The target was a PIN domain-containing protein from Bacteroidota.

Target sequence: MSKAFIDTDVILDFMIARGPFAMDAARIFTLSEKKQISICTTGLVFSNAYYVLRKLGTHQKVMEKLSQLARLIDIIALSKASVLQALDSKFGDFEDALQHYAALSENVKTIVTRNVKDFRNSELAVLTPDQYLSSLK

Starting nanobody, numbered sequentially along the chain: DVQLQASGGGSVQAGGSLRLSCVASQNIDSFFWIGWYRQVPGSQRERVALILIDEFELAGSVEGRFTISRDNAKNSIYLQMNNLKPEDSAVYYCRAYKRSDYWGQGTQVTVSS

All structures and binding changes described here were computed for each variant, not measured.

The first mutant was F31->G in the binder's CDR1, where F31 hydrogen-bonded through its backbone to target K65. It underperformed the starting design in silico by a wide margin and could not be placed reliably on the target. Glycine could make the same bond, so the phenylalanine side chain may have been supporting the loop's shape.

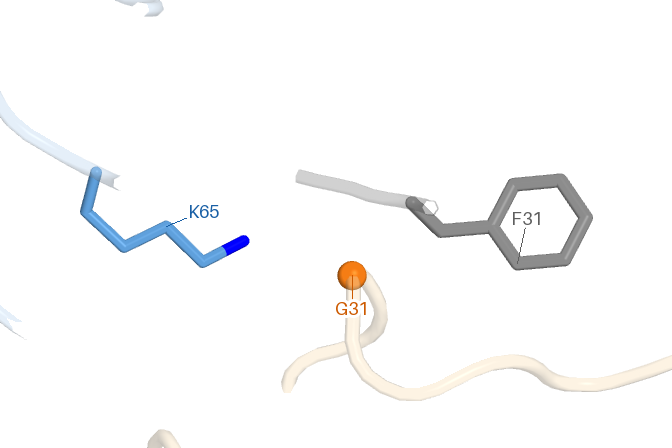
F31->G beside target K65, with the old side chain gray, the new one orange and target residues blue. The close-ups each come from a single predicted structure, whose polar contacts are dashed; only those that persist from model to model count as bonds in the text.

F31->D was then paired with F32->Q. Both binder residues made backbone hydrogen bonds to target K65, and F32 also lay against target F14, M15, K65, Q68, L69 and L72. In silico, the pair badly underperformed the starting design. No dependable pose emerged; polar replacements probably suited this largely hydrophobic patch poorly, though their effects could not be separated.

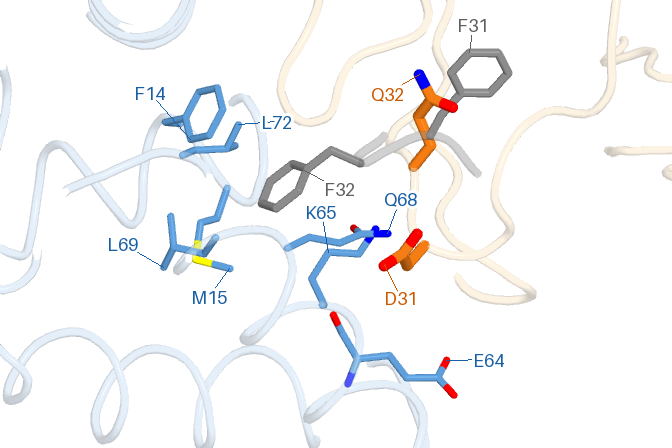
F31->D and F32->Q overlaid on the earlier pose, near target F14, M15, K65 and L72.

Another mutant combined F31->D, at the backbone contact with target K65, and L52->F in CDR2, where leucine rested on target I16 and L56. It greatly underperformed the running best in silico. Its placement was uncertain, and although losing F31 might have been enough, the larger ring at 52 could also have contributed.

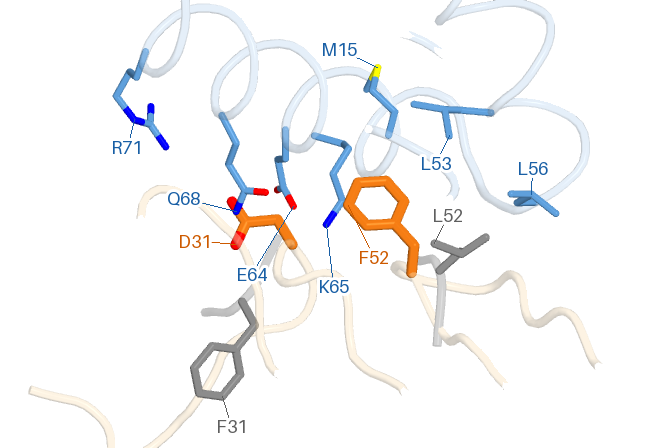
F31->D and L52->F superposed on the earlier pose, with target M15, L53, L56 and K65.

F32->W and L52->E together altered the ring near target F14 and M15 and the leucine on target I16 and L56. The mutant matched the running best in silico and was not kept. Its pose had shifted: binder W32 met target F14, F29, T30, E33 and L72, and binder E52 formed a salt bridge with target K65. New packing by binder W33 may have helped offset contacts lost by CDR2.

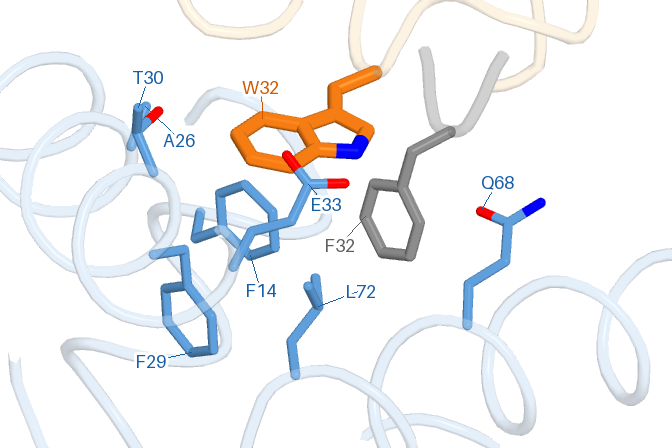
F32->W among target F14, F29, T30, E33 and L72.

L52->W alone enlarged the binder side chain touching target I16 and L56. This underperformed the running best in silico. The tryptophan added a hydrogen bond to the target M15 backbone and reached target L53, but binder I53 lost that same leucine, and binder D54 lost its backbone bond to target L56. The ring seemed to gain contacts at its neighbours' expense.

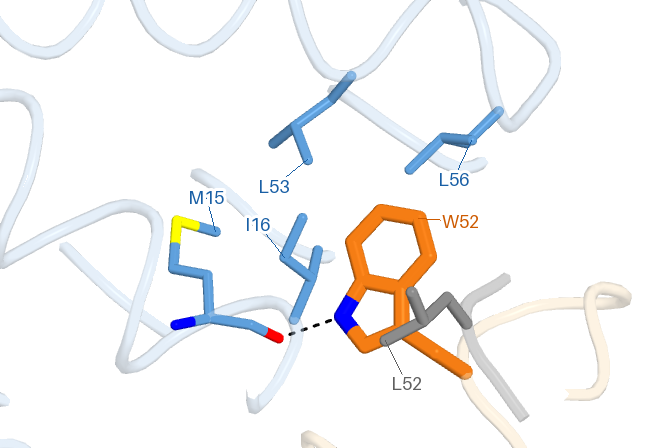
L52->W with target M15, I16, L53 and L56.

F31->N put a neutral amide at the CDR1 position whose backbone bonded to target K65. The mutant underperformed the running best severely in silico, with no trustworthy pose. Since asparagine is neither charged nor as flexible as glycine, the missing hydrophobic bulk was the likelier problem.

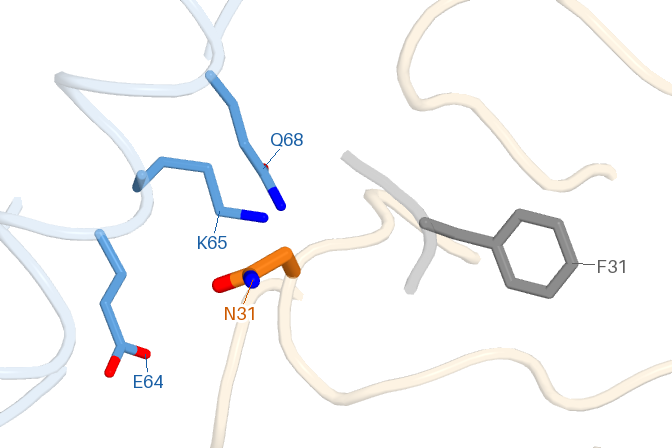
F31->N laid onto the earlier pose, beside target E64, K65 and Q68.

In CDR3, R95->W and S100->Q replaced residues that only grazed the target, the arginine at M23 and A26 and the serine at T30, E33 and K34. Together they outperformed the starting design in silico and became the running best. Binder Q100 packed against target T30, while W95 remained marginal. Binder W33 also gained packing on target F14 and A22, and binder D29 a backbone bond to target K65. Some contacts were lost, so the benefit may have reflected a general resettling, attributable to neither mutation alone.

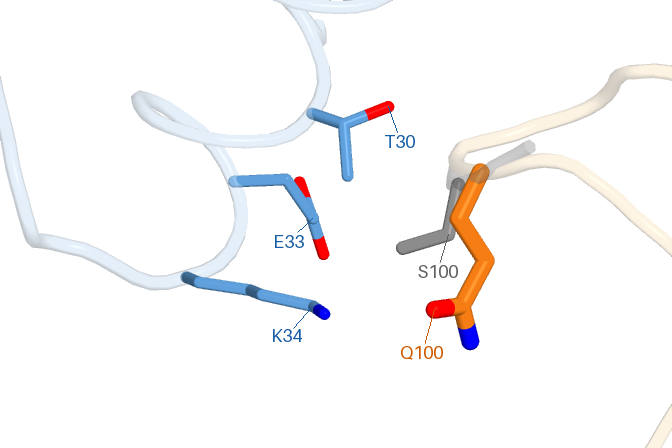
S100->Q near target T30, E33 and K34.

On that background came S30->G and F32->W. Binder S30 had a backbone bond to target Q68, and F32 touched target F14, M15, Q68 and L72. In silico, this mutant heavily underperformed the running best. The tryptophan still packed extensively, but G30 made no lasting contact and binder D29 lost its bond to target K65. A looser loop, a larger ring or both may have unsettled CDR1.

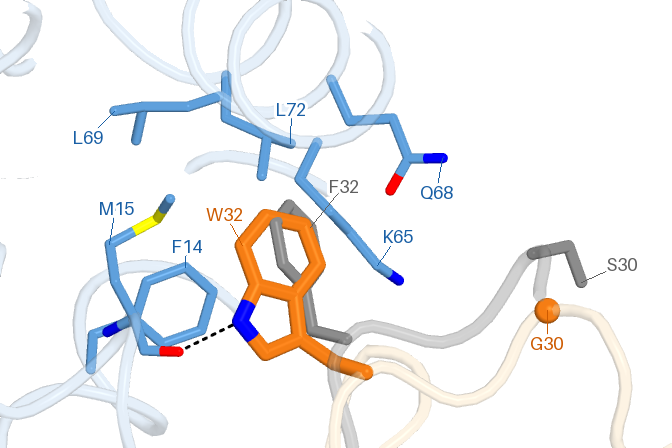
S30->G and F32->W with target F14, M15, K65, Q68, L69 and L72.

F31->I and L52->I placed isoleucines at the backbone contact with target K65 and the packing site on target I16 and L56. The combination underperformed the running best in silico. Binder I31 kept the backbone bond, I52 traded target L56 for A17, and binder F32 lost target L72. Hydrophobic replacements apparently preserved a pose while altering its fit.

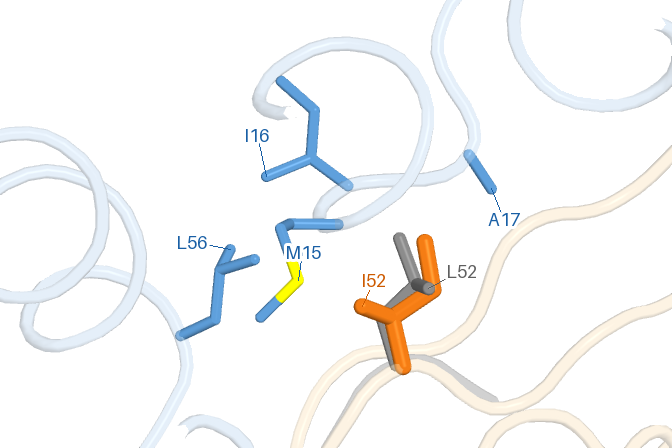
L52->I beside target M15, I16, A17 and L56.

D29->Y and F31->Q changed CDR1 residues whose backbones both bonded to target K65. They underperformed the running best in silico by a large margin. No reliable pose was found, echoing the other polar replacements of F31 and leaving the tyrosine's own effect unknown.

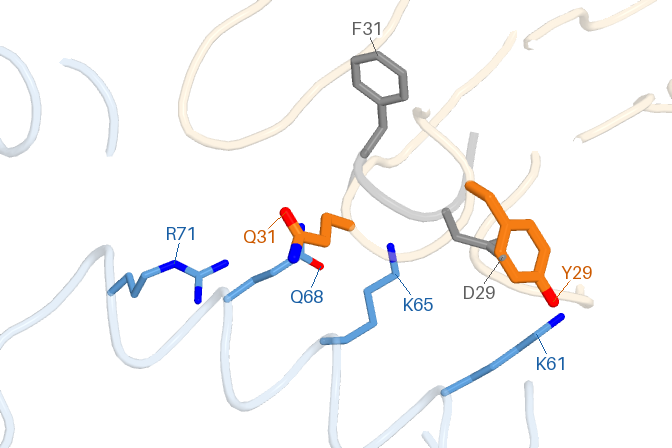
D29->Y and F31->Q overlaid on the earlier pose, with target K61, K65, Q68 and R71.

Next, S30->D accompanied R99->E. Binder S30 bonded through its backbone to target Q68, while R99 in CDR3 touched target L72 and formed a salt bridge with target E33. The result was about level with the running best in silico, and neither mutation was retained. Binder E99 lost the salt bridge but gained a backbone bond to target T30, and binder D29 took over the bond to target Q68. These exchanges may have cancelled out.

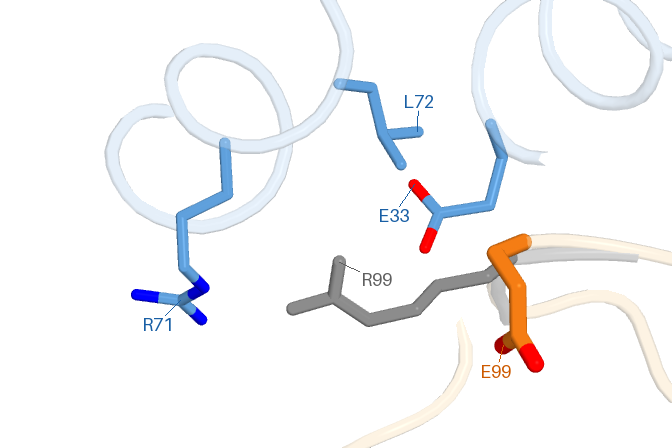
R99->E near target E33, R71 and L72.

E55->R in CDR2 and Q100->T in CDR3 changed residues lying against target L56 and T30, respectively. This mutant outperformed the running best in silico, and both mutations were carried forward. Each new residue kept its predecessor's packing partner, while binder I53 and D54 lost touch with target G57. The contacts did not explain the gain.

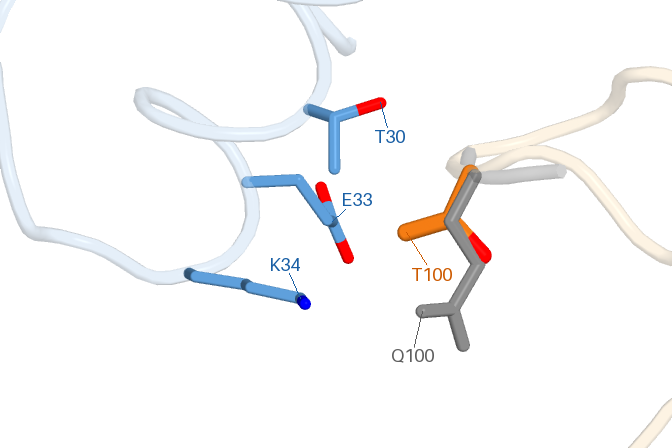
Q100->T with target T30, E33 and K34.

D54->S was tried with Y97->S. In CDR2, D54 paired its backbone with that of target L56 and formed a salt bridge with target K61; in CDR3, Y97 packed against target F14 and A26 and hydrogen-bonded to A26 and T30. The double serine mutant sharply underperformed the running best in silico and had no convincing pose. Serine could probably replace neither the charge nor the ring, but which loss mattered more was unresolved.

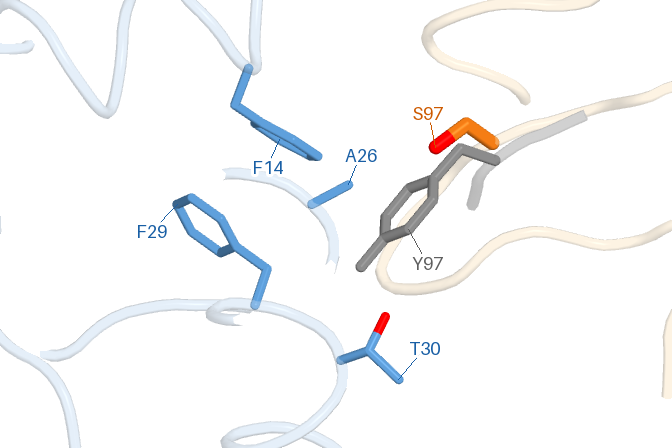
Y97->S superposed on the earlier pose, beside target F14, A26, F29 and T30.

L50->S and L52->I both fell in CDR2, where L50 brushed target A17 and L52 contacted target I16 and L56. In silico the mutant was on a par with the running best, which stayed unchanged. Binder S50 made no steady contact, while I52 settled on target I16 and A17, and framework R47 also packed against that alanine. Position 50 seemed to contribute little to the interface.

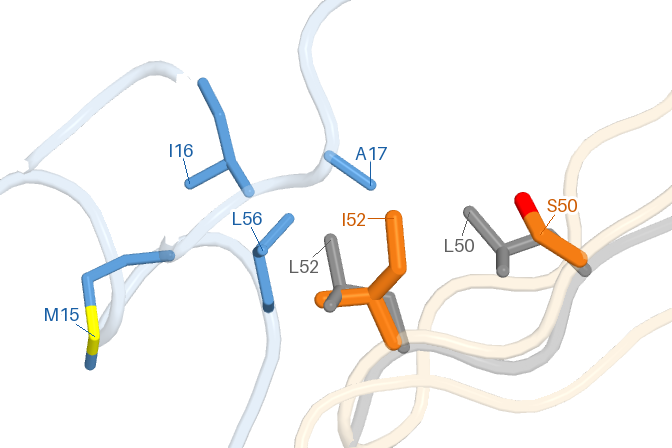
L50->S and L52->I near target M15, I16, A17 and L56.

S30->R and W33->R introduced arginines into CDR1. S30 had its backbone bond to target Q68, and W33 bonded to the target F14 backbone while lying against target F14, A17, A22 and A26. The mutant underperformed the running best drastically in silico, and its position on the target was undetermined. A charge probably fitted poorly on the tryptophan's nonpolar surface, although R30 may have shared the blame.

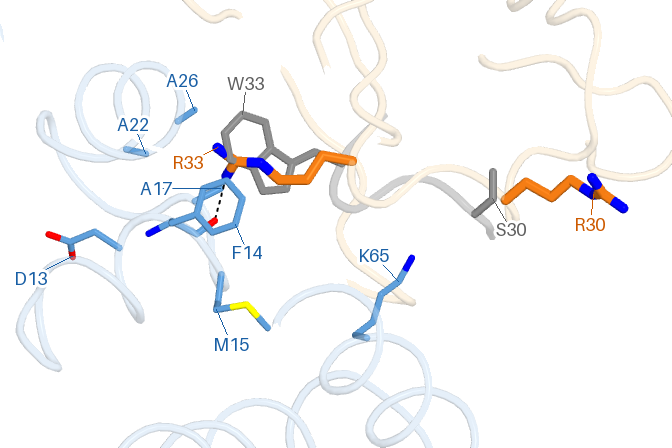
S30->R and W33->R laid onto the earlier pose, with target F14, A17, A22, A26 and K65.

L52->W returned alongside I53->L. Binder L52 touched target I16 and L56, and binder I53 touched target L53, L56, K61 and K65. In silico, the pair underperformed the running best. The tryptophan spread onto target M15 and A17, but the new leucine lost target L53 and K65. As with L52->W alone, binder D54 lost its backbone bond to target L56, again suggesting crowding.

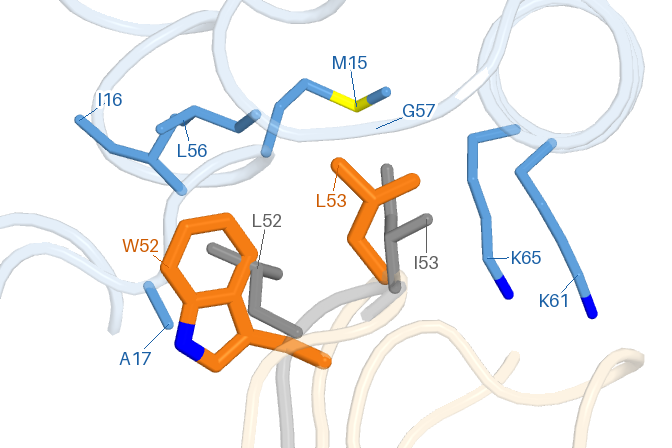
L52->W and I53->L among target M15, I16, A17, L56, G57 and K61.

L52->V shortened the binder side chain resting on target I16 and L56. It outperformed the running best in silico and took its place. Valine kept both partners, and binder R55 gained a hydrogen bond to the target I16 backbone, although binder W33 lost target A22. The smaller side chain may have let CDR2 sit more snugly.

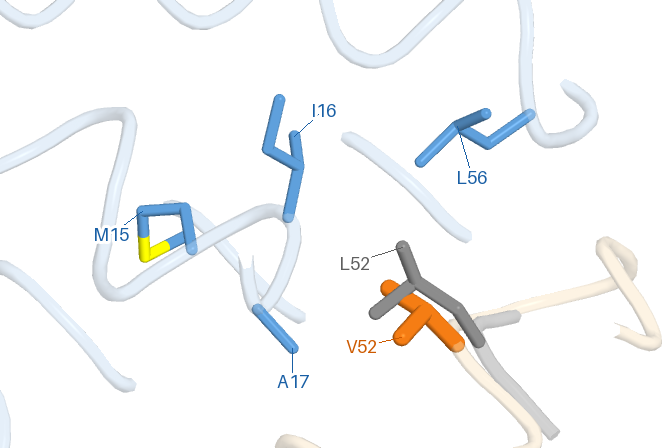
L52->V beside target M15, I16, A17 and L56.

I53->L alone moved the branch point of the binder side chain contacting target L53, L56, K61 and K65. It roughly tied with the running best in silico and was not adopted. Leucine held the same partners, though binder D54 no longer packed against target K61. Either aliphatic shape appeared acceptable beside V52.

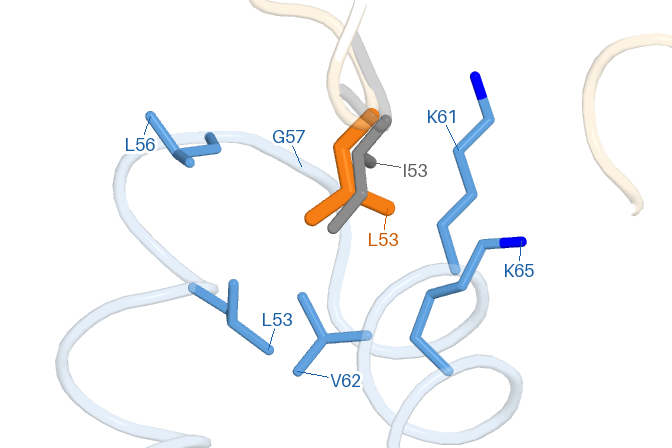
I53->L with target L53, L56, K61 and K65.

The best design overall carried L52->V, E55->R, R95->W and S100->T, the last by way of glutamine. It far outperformed the starting nanobody in silico, with a confidently predicted interface.

Final sequence: DVQLQASGGGSVQAGGSLRLSCVASQNIDSFFWIGWYRQVPGSQRERVALIVIDRFELAGSVEGRFTISRDNAKNSIYLQMNNLKPEDSAVYYCWAYKRTDYWGQGTQVTVSS

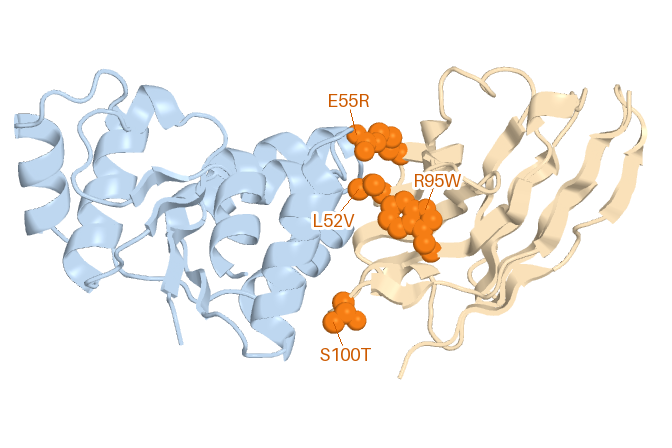
The final complex, with the target pale blue, the binder pale orange and side chains that differ from the start as orange spheres.

For this target, the predictions favored aromatic binder residues F32, W33 and Y97 gathered around target F14, with the CDR1 backbone at 29 to 31 hydrogen-bonding to target K65 and Q68. They also favored keeping binder F31, although its contact ran through the backbone: every mutant with glycine or a polar residue there lost a reliable pose. Polar replacements at 32, 33 and 97 also looked best avoided, though each was tested only with another mutation.

In CDR2, predicted binding was best with a compact hydrophobic valine at 52 against target I16 and L56, while tryptophan was disfavored. Isoleucine or leucine served at 53, and the best design retained D54, bonded to the target L56 backbone and paired with target K61. Binder R55, W95 and a modest polar residue at 100, against target T30, were favored as parts of paired changes, whereas the salt bridge from binder R99 appeared replaceable. Overall, the predictions favored side chains that packed well while leaving the neighbouring backbone hydrogen bonds intact.